How does an antibody grip a surface where oily side chains, exposed backbone and charged groups lie side by side? This site, on an Arc family DNA-binding protein from Pseudomonas, has a protruding phenylalanine, a stretch rich in glycine and valine, and several carboxylates that are costly to bury without a partner. Every structure and binding effect described here comes from computation, with none measured.

Target sequence: MSDKKQQAAYPLRMPPSLREAVEQAAHESKRSVNAEIISRLELSLAAEQRLTEFISAERARELSDIVERNLPKKLRDAFQAEIYSAAQGGAGGVVVSGQYLGLDPDVEAHEAIMSDVVRELREAGYGADRFSFYEIDITFYPEEAAE

Starting antibody Fv: VH: EVKLHQSGAELVNPGASVKISCKAPGYSATNLIIEWVKQRPGHGLEWIGEIQLGDGNTNYNEKFKDKATFTADTSSNTAYMQLSSLTSDDSAVYYCAKSSLAYWGQGTTVTVSS VL: DIELTQSPSSMYASLGERVTITCKASQDINNNLNWFQQKPGKSPKTLIYHATKLKDGVPSRFSGSGSGQDYSLIISSLEFEDMGIYYCLQGYSKTWTFGGGTKLELK

Modelled complex:
């Protein structure tokens, strides 16, 4: 491409915890740290630009990637909080829902996210039974194991 | 597997009331919704309504709102359905279920005698 | 209320046969449709949720298809244990409604 020249560097000092988080995010998205930072800055600035003009379709796709990468963590954190609350109340199970957390049945990638969450719960030792697009029935005790 | 436990069969007179219990042991009352379903012999399934145990909120099928009353006891994780002014049309098996009808109780047969 | 028209009301089929049961909603229900199987004397069992998603533990010969108002349950190769009554359920509206049921009997 005719614009393959490297952009002039801007010296940026980040707190170590932020740097680690951005490096982790870049690894998970299979992008360079620089590309990850730029995309996130563009997402932030696009919120302001909605007051003045439309962003490009390419930029919208890049920003959407960041939002979609955050959805699994958002779901995991919310479900984990409900599990902790139920366990602290002495319960042996809880029903959780991603309905108000950004899951969309019309987005095929979101089905894979929920399948991954179910698998992770099962690997952590929970009974995890998906009974709708948004919802998981979670049990903390193993099923009665018949030998 | 989690099982819902319903109270036993009832034989009642016309005009009487009956109260069916449904216990969901071990679940947090938060987000716990119990659905109630009617099945008459030779007829299909009818959704009666639901109760959210955590806050007591109910949602009734309009057809049943003058027939059924839902209550809950969160300390025992028990939902109740009271059926009033019983007639022969109320003779049926009544199920409770949770998690969008993925888990069902064993059913409670109500027989309204002539 | 959203009405579900289930067809046929009953049918006979042979072992190994492909069986299709249909459910038509009175309005678009955006895939908020579940399929259930009920055997005599037993509680209903979920087969399919969200129109096309196979519930864990349900044999792969079962599948769901459709969108909008028109949905189908398909059994690719009928087995003896598949005899029973099948129901569709819409969960789109505040009041949930069942189809009338389809009794599936061995020919």
């Amino acid at each position: 491409m005719s614009d393959k020249k490297q952009q002039a560097a801007y010296p940026l000092r980040m707190p170590p915890s932020l740097r680690e988080a951005v490096e982790q995010a870049a690894h998970e998205s299979k992008r360079s740290v620089n590309a990850e930072i730029i995309s996130r800055l563009e997402l932030s600035l696009a919120a302001e630009q909605r007051l003045t003009e439309f962003i490009s379709a390419e930029r919208a796709r890049e920003l959407s990637d960041i939002v979609e990468r955050n959805l699994p963590k958002k779901l995991r954190d919310a479900f984990q909080a409900e599990i902790y609350s139920a366990a602290q109340g002495g319960a042996g199970g809880v029903v959780v829902s991603g309905q108000y957390l950004g899951l969309d049945p019309d987005v095929e990638a979101h089905e894979a996210i929920m399948s991954d969450v179910v698998r992770e719960l099962r690997e952590a030792g929970y009974g995890a039974d998906r009974f709708s697009f948004y919802e998981i029935d979670i049990t903390f005790y193993p099923e009665e194991a018949a030998e | 597997e989690v099982k819902l436990h319903q109270s036993g069969a009832e034989l009642v007179n016309p005009g009487a009331s009956v109260k069916i219990s449904c216990k969901a042991p071990g679940y947090s009352a938060t987000n716990l919704i119990i659905e109630w379903v009617k099945q008459r012999p030779g007829h299909g399934l009818e959704w009666i309504g639901e109760i959210q145990l955590g806050d007591g909120n109910t949602n009734y099928n309009e057809k049943f709102k003058d027939k059924a009353t839902f209550t809950a006891d969160t300390s025992s994780n028990t939902a109740y359905m009271q059926l009033s002014s019983l007639t022969s049309d109320d003779s049926a098996v009544y199920y409770c279920a949770k998690s969008s009808l993925a888990y069902w109780g064993q059913g409670t047969t109500v027989t309204v005698s002539s | 209320d959203i009405e579900l028209t289930q067809s046929p009301s009953s049918m006979y089929a042979s072992l190994g046969e492909r069986v299709t049961i249909t459910c038509k909603a009175s309005q678009d229900i955006n895939n908020n449709l579940n399929w259930f199987q009920q055997k005599p004397g037993k509680s209903p069992k979920t087969l399919i949720y969200h129109a096309t998603k196979l519930k864990d533990g349900v044999p792969s010969r079962f599948s769901g298809s459709g969108s909008g108002q028109d949905y189908s349950l398909i059994i690719s190769s009928l087995e003896f244990e598949d005899m029973g009554i099948y129901y569709c359920l819409q969960g789109y509206s505040k009041t949930w409604t069942f189809g009338g049921g389809t009794k599936l009997e061995l020919k």

H: and L: mark the antibody's heavy and light chains, and unprefixed residues belong to the target. Numbering is sequential along each chain, with no antibody scheme applied. Each mutant is built on the reference, the best design so far. Initially, CDR-H1 lies along Gly92 to Val95, while CDR-H3 and the CDR-L2 region surround Phe131.

Would the mutant with H:Ala29 to Arg, H:Thr30 to Arg and H:Leu32 to Phe bind less well than the reference?

Result: Yes, less well, by prediction. Of these CDR-H1 residues, only H:Thr30 reaches the target, grazing Val94. The enlarged loop has no reliable placement, so no single substitution can be blamed. The starting design remains the reference.

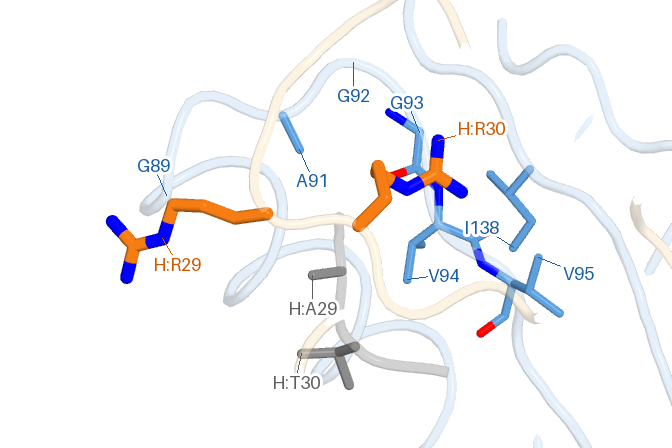
H:Thr30 to Arg and H:Ala29 to Arg are overlaid on the earlier pose near Gly93, Val94 and Val95, with old side chains gray, new ones orange and target residues blue. Here and below, any dashes link polar atoms that lie close in one sampled model; the text goes by what most predictions agree on, which may be fewer bonds.

Does H:Ser99 to Val damage binding?

Result: It does; predicted binding suffers, and the mutant is dropped. The CDR-H3 serine rests against Phe131 and hydrogen bonds to Asp137. The mutant's pose is uncertain, but valine has no hydroxyl and may leave that carboxylate short of a partner.

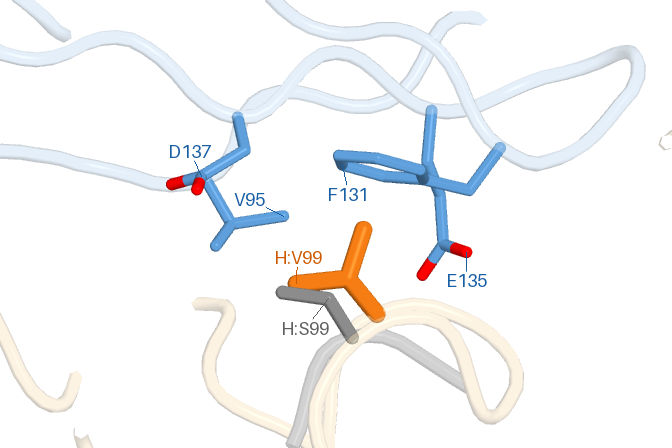
H:Ser99 to Val is shown with Phe131, Glu135 and Asp137.

True or false: H:Ala102 to Ile makes the antibody a weaker binder?

Result: True, it is predicted to weaken, so alanine stays. Its methyl group, in CDR-H3, touches Phe131. No dependable pose emerges for isoleucine, whose branched side chain may need more room than is available.

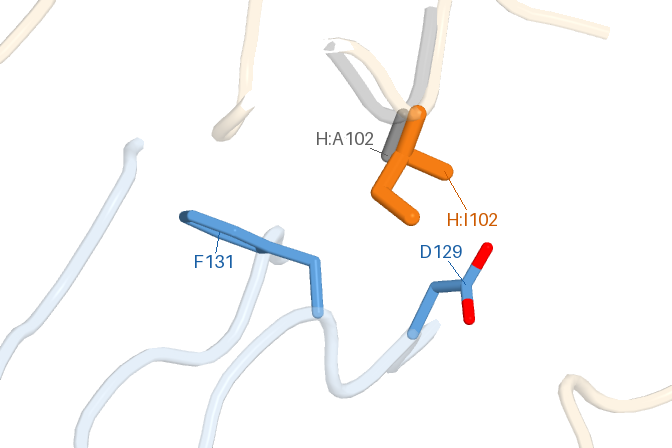
H:Ala102 to Ile is shown with Asp129 and Phe131.

True or false: the L:Tyr49 to Glu mutant binds less tightly than the reference?

Result: True, far less tightly in the prediction, and it is discarded. This framework tyrosine lies against Phe131 and Ser132. The mutant cannot be placed with confidence, but exchanging a ring for a carboxylate plausibly costs packing and adds repulsion on an acidic surface.

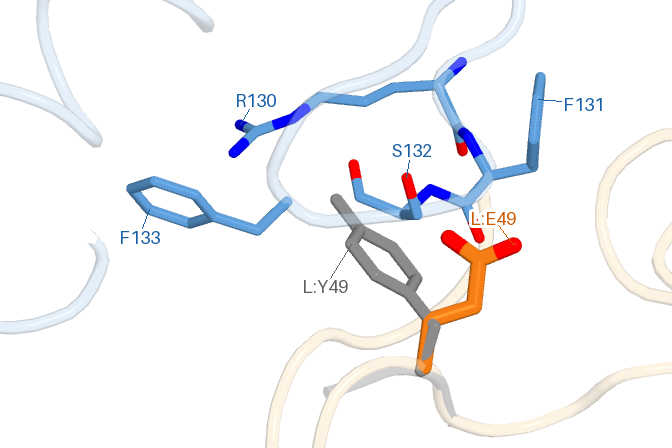
L:Tyr49 to Glu is overlaid on the earlier pose beside Phe131 and Ser132.

With H:Asn31 to Val, H:Ser99 to Pro and H:Tyr103 to Arg, how would the antibody fare?

Result: Likely far worse than the reference, which stands. H:Asn31 hydrogen bonds to Glu82 and the Val95 backbone, H:Ser99 to Asp137, and H:Tyr103 to Asp129. Valine and proline side chains cannot supply such bonds, though arginine could. Without a trustworthy pose, their separate effects remain unknown.

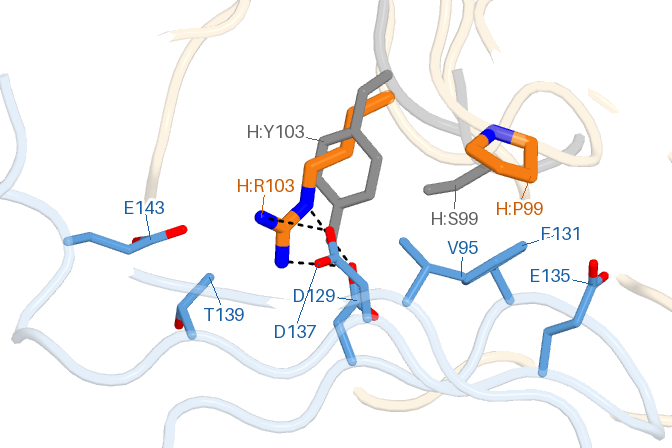
H:Tyr103 to Arg and H:Ser99 to Pro are shown with Asp129, Phe131 and Asp137.

What is the expected effect of H:Ser28 to Tyr, L:Lys53 to Asp and L:Lys55 to Arg?

Result: They are expected to diminish binding and are not kept. H:Ser28 nestles against Ala86 and Val94, while L:Lys53 and L:Lys55 form salt bridges with Glu111 and Asp129 respectively. The new arrangement is unresolved. Aspartate facing Glu111 is one suspect, and a bulky ring at H:28 is another.

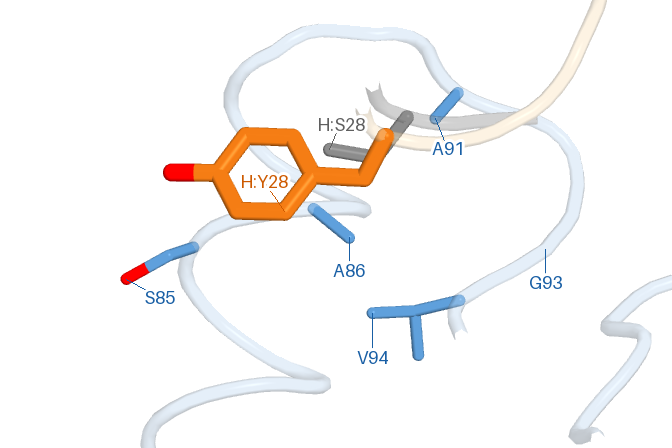
H:Ser28 to Tyr is shown with Ala86, Gly93 and Val94.

Would the H:Ala102 to Met mutant bind less well than the reference?

Result: Yes, it is computed to bind less well, and alanine is retained. Methionine still touches Phe131, but its neighbors lose out. L:Lys55 gives up its Asp129 salt bridge and its Phe131 contact, H:Tyr103 stops packing against Asp129, and L:Asp56 comes close to that same negative charge. Together with the isoleucine result, this suggests that bulk here crowds the interface.

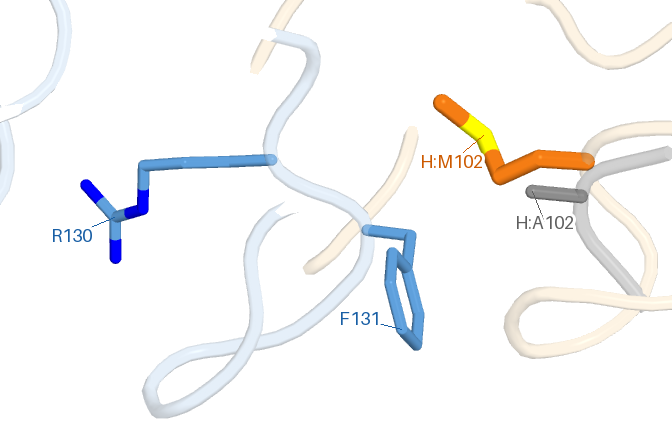
H:Ala102 to Met is shown with Arg130 and Phe131.

Do H:Tyr27 to Asn, H:Ser28 to Gly and L:Asn30 to Glu damage binding?

Result: They do; predicted binding suffers greatly, and the reference holds. H:Tyr27 covers Gly93, Val94 and Thr139 and hydrogen bonds to Asp137, while the H:Ser28 backbone pairs with Gly93. L:Asn30 only brushes Asp106. No convincing pose is found, perhaps because smaller residues leave CDR-H1 with less packing and more freedom to move.

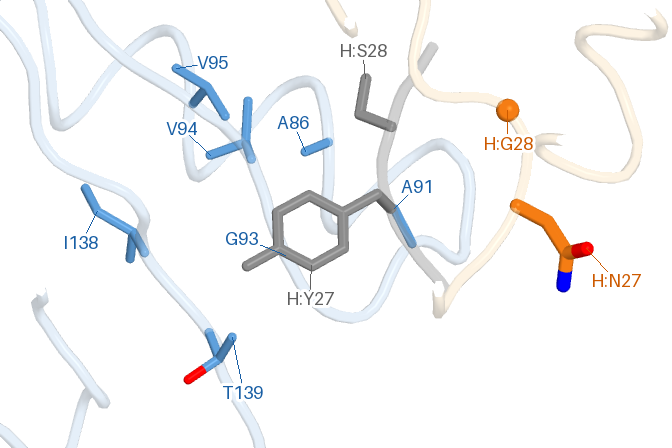
H:Tyr27 to Asn and H:Ser28 to Gly are overlaid on the earlier pose near Ala86, Gly93, Val94 and Thr139.

True or false: H:Ser28 to Ala, H:Ser100 to Thr and L:Tyr49 to Arg make a weaker binder?

Result: True, a much weaker one by prediction, so none is adopted. H:Ser28 contacts Ala86 and Val94, and both H:Ser100 and L:Tyr49 contact Phe131. The mutant's position is unclear. Losing the L:Tyr49 ring would fit the glutamate result, although the other substitutions may contribute.

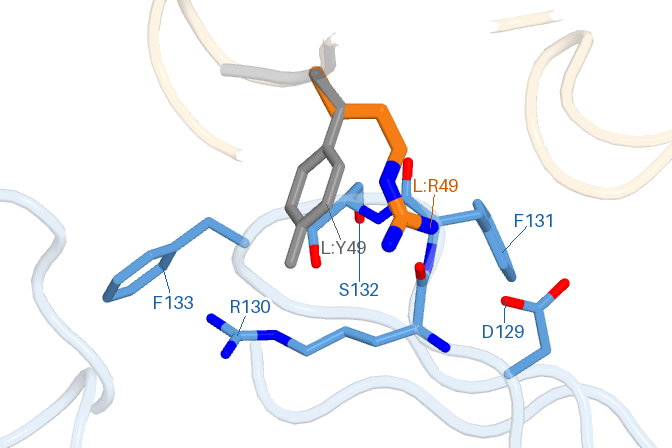
L:Tyr49 to Arg is overlaid on the earlier pose near Arg130, Phe131 and Ser132.

True or false: the H:Asn57 to Ser mutant binds less tightly than the reference?

Result: False; predicted binding is roughly equal. Neither residue at this CDR-H2 position makes lasting contact with the target, which probably explains the indifference. The reference keeps its asparagine.

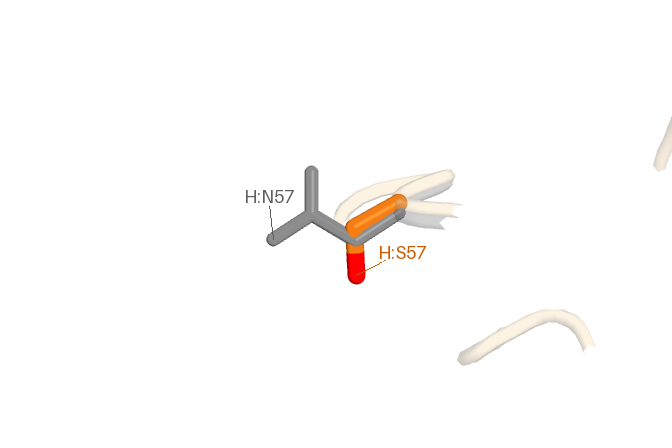
H:Asn57 to Ser is shown, with no target residue near enough to draw.

With H:Tyr27 to Trp, H:Ser28 to Arg and L:Tyr49 to Phe, how would the antibody fare?

Result: Likely worse than the reference, which is unchanged. Tryptophan still touches Gly93 and Asp137, but loses tyrosine's hydrogen bond and its contacts with Val94 and Thr139. Arginine reaches the Ser85 backbone, while the backbone bonds from H:Gly26 and H:28 to Gly93 disappear. L:Phe49 preserves the packing against Phe131 and Ser132, so the damage more probably comes from CDR-H1.

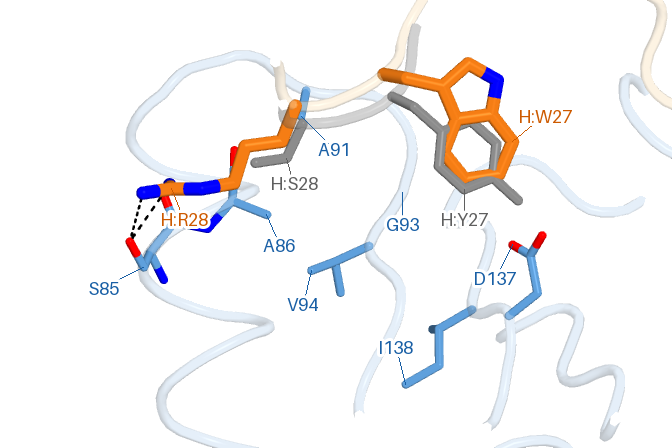
H:Tyr27 to Trp and H:Ser28 to Arg are shown with Ser85, Gly93, Val94 and Asp137.

What is the expected effect of H:Thr30 to Ile, H:Ser100 to Phe and H:Tyr103 to Thr?

Result: They are expected to diminish binding and are set aside. H:Thr30 skims Val94, H:Ser100 touches Phe131, and H:Tyr103 hydrogen bonds to Asp129. The modelled complex is too uncertain to read. Threonine may be too short to reach Asp129, and phenylalanine offers nothing to the nearby carboxylates.

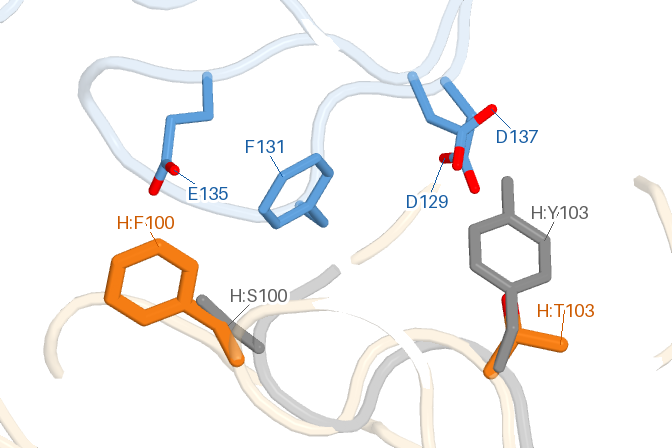
H:Ser100 to Phe and H:Tyr103 to Thr are overlaid on the earlier pose near Asp129, Phe131, Glu135 and Asp137.

Would the mutant with H:Tyr27 to Lys, L:Lys53 to His and L:Lys55 to Ile bind less well than the reference?

Result: Yes, far less well by prediction, and it is left behind. It removes the ring lying over Gly93 and Val94, along with the lysines paired with Glu111 and Asp129. There is no firm pose to inspect, but mostly neutral histidine and nonpolar isoleucine are unlikely to replace those salt bridges.

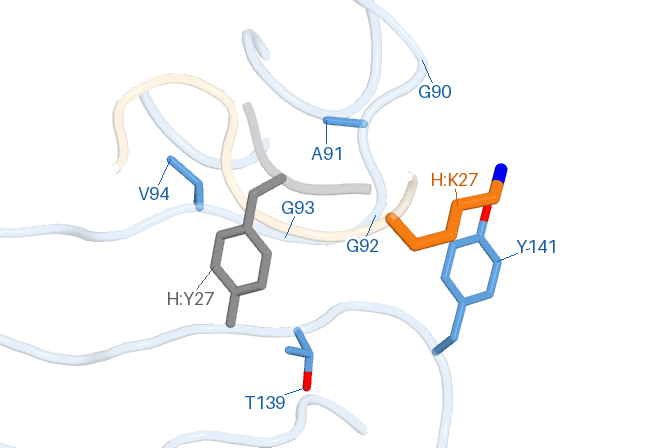
H:Tyr27 to Lys is overlaid on the earlier pose near Gly93, Val94 and Thr139.

Does H:Tyr103 to Lys damage binding?

Result: It doesn't; predicted binding improves, and this mutant becomes the reference. At the end of CDR-H3, tyrosine's hydrogen bond to Asp129 and its packing against Asp129 and Asp137 give way to a salt bridge with Asp129. Charge pairing appears to be worth more here than the ring. The earlier arginine at this position came with other substitutions, which may have masked a similar benefit.

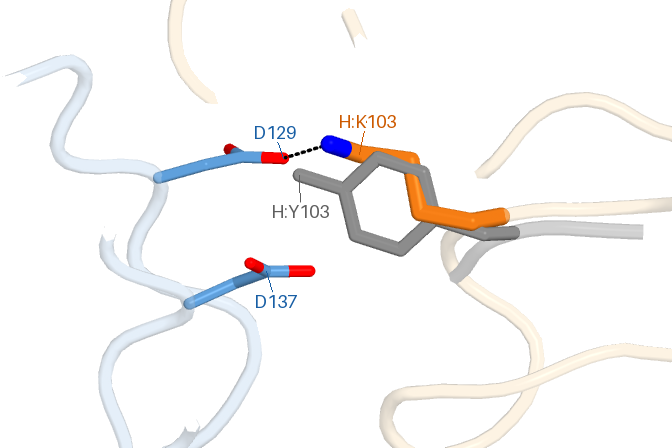
H:Tyr103 to Lys is shown with Asp129 and Asp137.

True or false: H:Thr30 to Arg, H:Ser99 to Asn and H:Ser100 to Lys make a weaker binder?

Result: False, the antibody is predicted to become stronger, and all three join H:Lys103 in the new reference. Where threonine only grazes Glu82, arginine forms a salt bridge. H:Lys100 keeps serine's contact with Phe131 and adds a salt bridge to Glu135. H:Asn99 lies against Val95 and Phe131 but lacks serine's hydrogen bond to Asp137. The new charge pairs plausibly drive the gain, though no substitution is tested alone. H:Arg30 also appears in the first mutant, so its companions seem to matter.

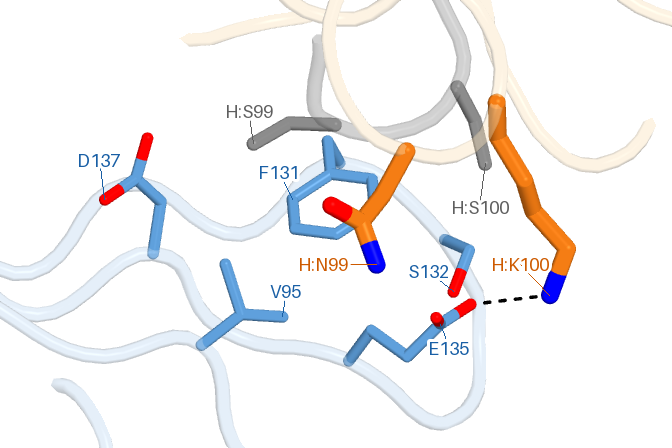
H:Ser99 to Asn and H:Ser100 to Lys are shown with Val95, Phe131, Glu135 and Asp137.

True or false: the mutant with H:Tyr27 to Arg, H:Asn31 to Gly and L:Asn30 to Asp binds less tightly than the reference?

Result: False; computed binding is roughly equal, and the reference stays. The pose shifts, with H:Arg27 leaving tyrosine's site to hydrogen bond with Tyr141. Glycine loses asparagine's bonds to Glu82 and Val95, and H:Gly26 loses its backbone pairing. New bonds from H:Ser28 to Gly92 and from H:Arg30 to the Ser85 backbone may compensate. L:30 stays clear of the target.

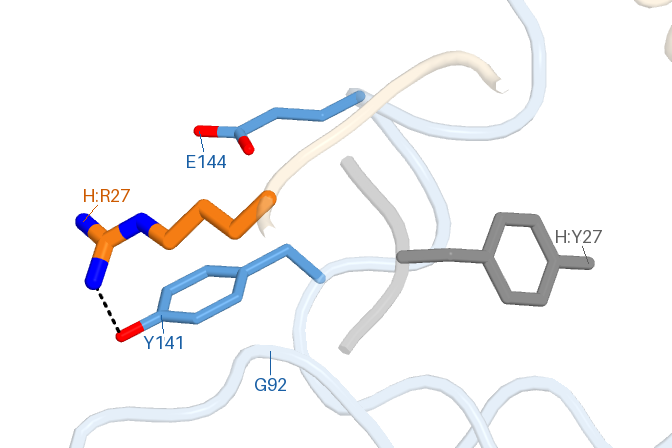
H:Tyr27 to Arg is shown near Gly92, Tyr141 and Glu144, with the old antibody overlaid on the new pose.

With H:Ser28 to His, H:Ala29 to Arg and L:Lys94 to Asp, how would the antibody fare?

Result: Likely better than the reference, and all three are carried forward. The pose shifts. H:Arg29, unlike alanine, reaches the target, lying against Gly93 and Thr139 and forming a salt bridge with Asp137. H:His28 trades serine's Ala86 and Val94 contacts for Ala91, and its backbone bond moves from Gly93 to Gly92. H:Gly26 loses its backbone bonds, but H:Tyr27 meets Tyr141 and H:Asn99 gains a hydrogen bond to Asp137. L:94, in CDR-L3, makes no steady contact either way. The rearranged CDR-H1 probably explains the gain, though the first mutant shows that H:Arg29 does not guarantee one.

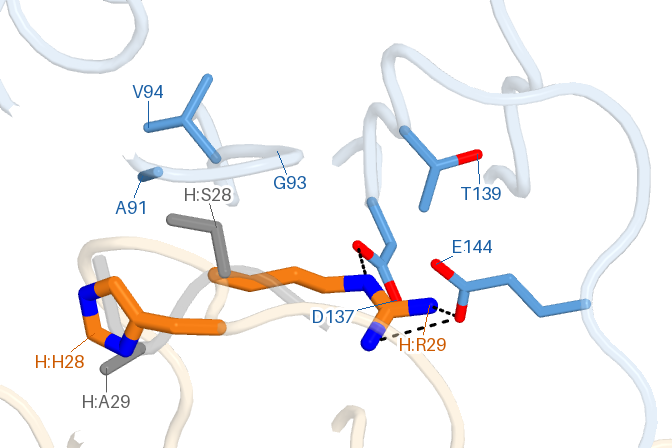
H:Ser28 to His and H:Ala29 to Arg are shown near Ala91, Gly93, Asp137 and Thr139, with the old antibody overlaid on the new pose.

This last mutant is the best design overall, predicted to bind far better than the start, with moderate confidence in its modelled interface.

Final antibody: VH: EVKLHQSGAELVNPGASVKISCKAPGYHRRNLIIEWVKQRPGHGLEWIGEIQLGDGNTNYNEKFKDKATFTADTSSNTAYMQLSSLTSDDSAVYYCAKNKLAKWGQGTTVTVSS VL: DIELTQSPSSMYASLGERVTITCKASQDINNNLNWFQQKPGKSPKTLIYHATKLKDGVPSRFSGSGSGQDYSLIISSLEFEDMGIYYCLQGYSDTWTFGGGTKLELK

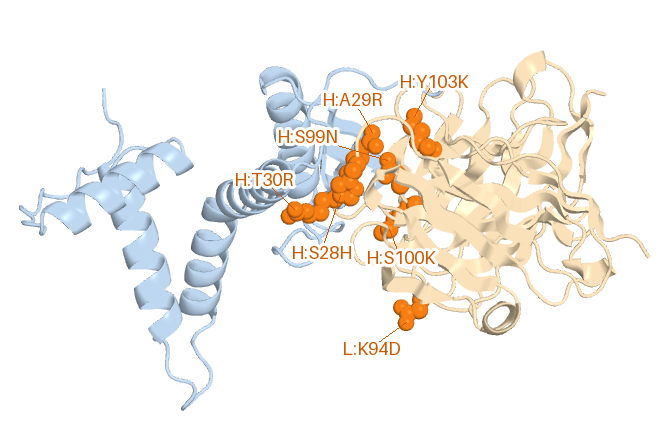
The whole final complex shows the target in pale blue, the antibody in pale orange and the side chains that differ from the start as orange spheres.

What does this target want from a binder? The predictions favor long, positive side chains that reach particular carboxylates: H:Arg29 and H:Lys98 for Asp137, H:Lys100 for Glu135, L:Lys53 for Glu111 and L:Lys55 for Asp129. L:Asp56 supplies the opposite charge for Arg122. Lysine is also favored at H:103, although its salt bridge is no longer evident in the final pose.

Around Phe131, they favor an aromatic ring at L:49, a small residue at H:102 and a hydrogen bond donor at H:99. CDR-H1 carries the rest of the main interface through backbone bonds from H:His28 and H:Arg30 to the Gly92 to Val95 stretch. H:Tyr27 adds packing, H:Asn31 bonds to Glu82, and H:Arg30 ends up bonding to Ser85 instead of Glu82.

The predictions argue against bulk at H:102, valine at H:99 and a negative charge at L:49. Less certainly, since the evidence comes from combined substitutions, they also discourage replacing the CDR-L2 lysines or disturbing CDR-H1 backbone pairing without offering new bonds in return.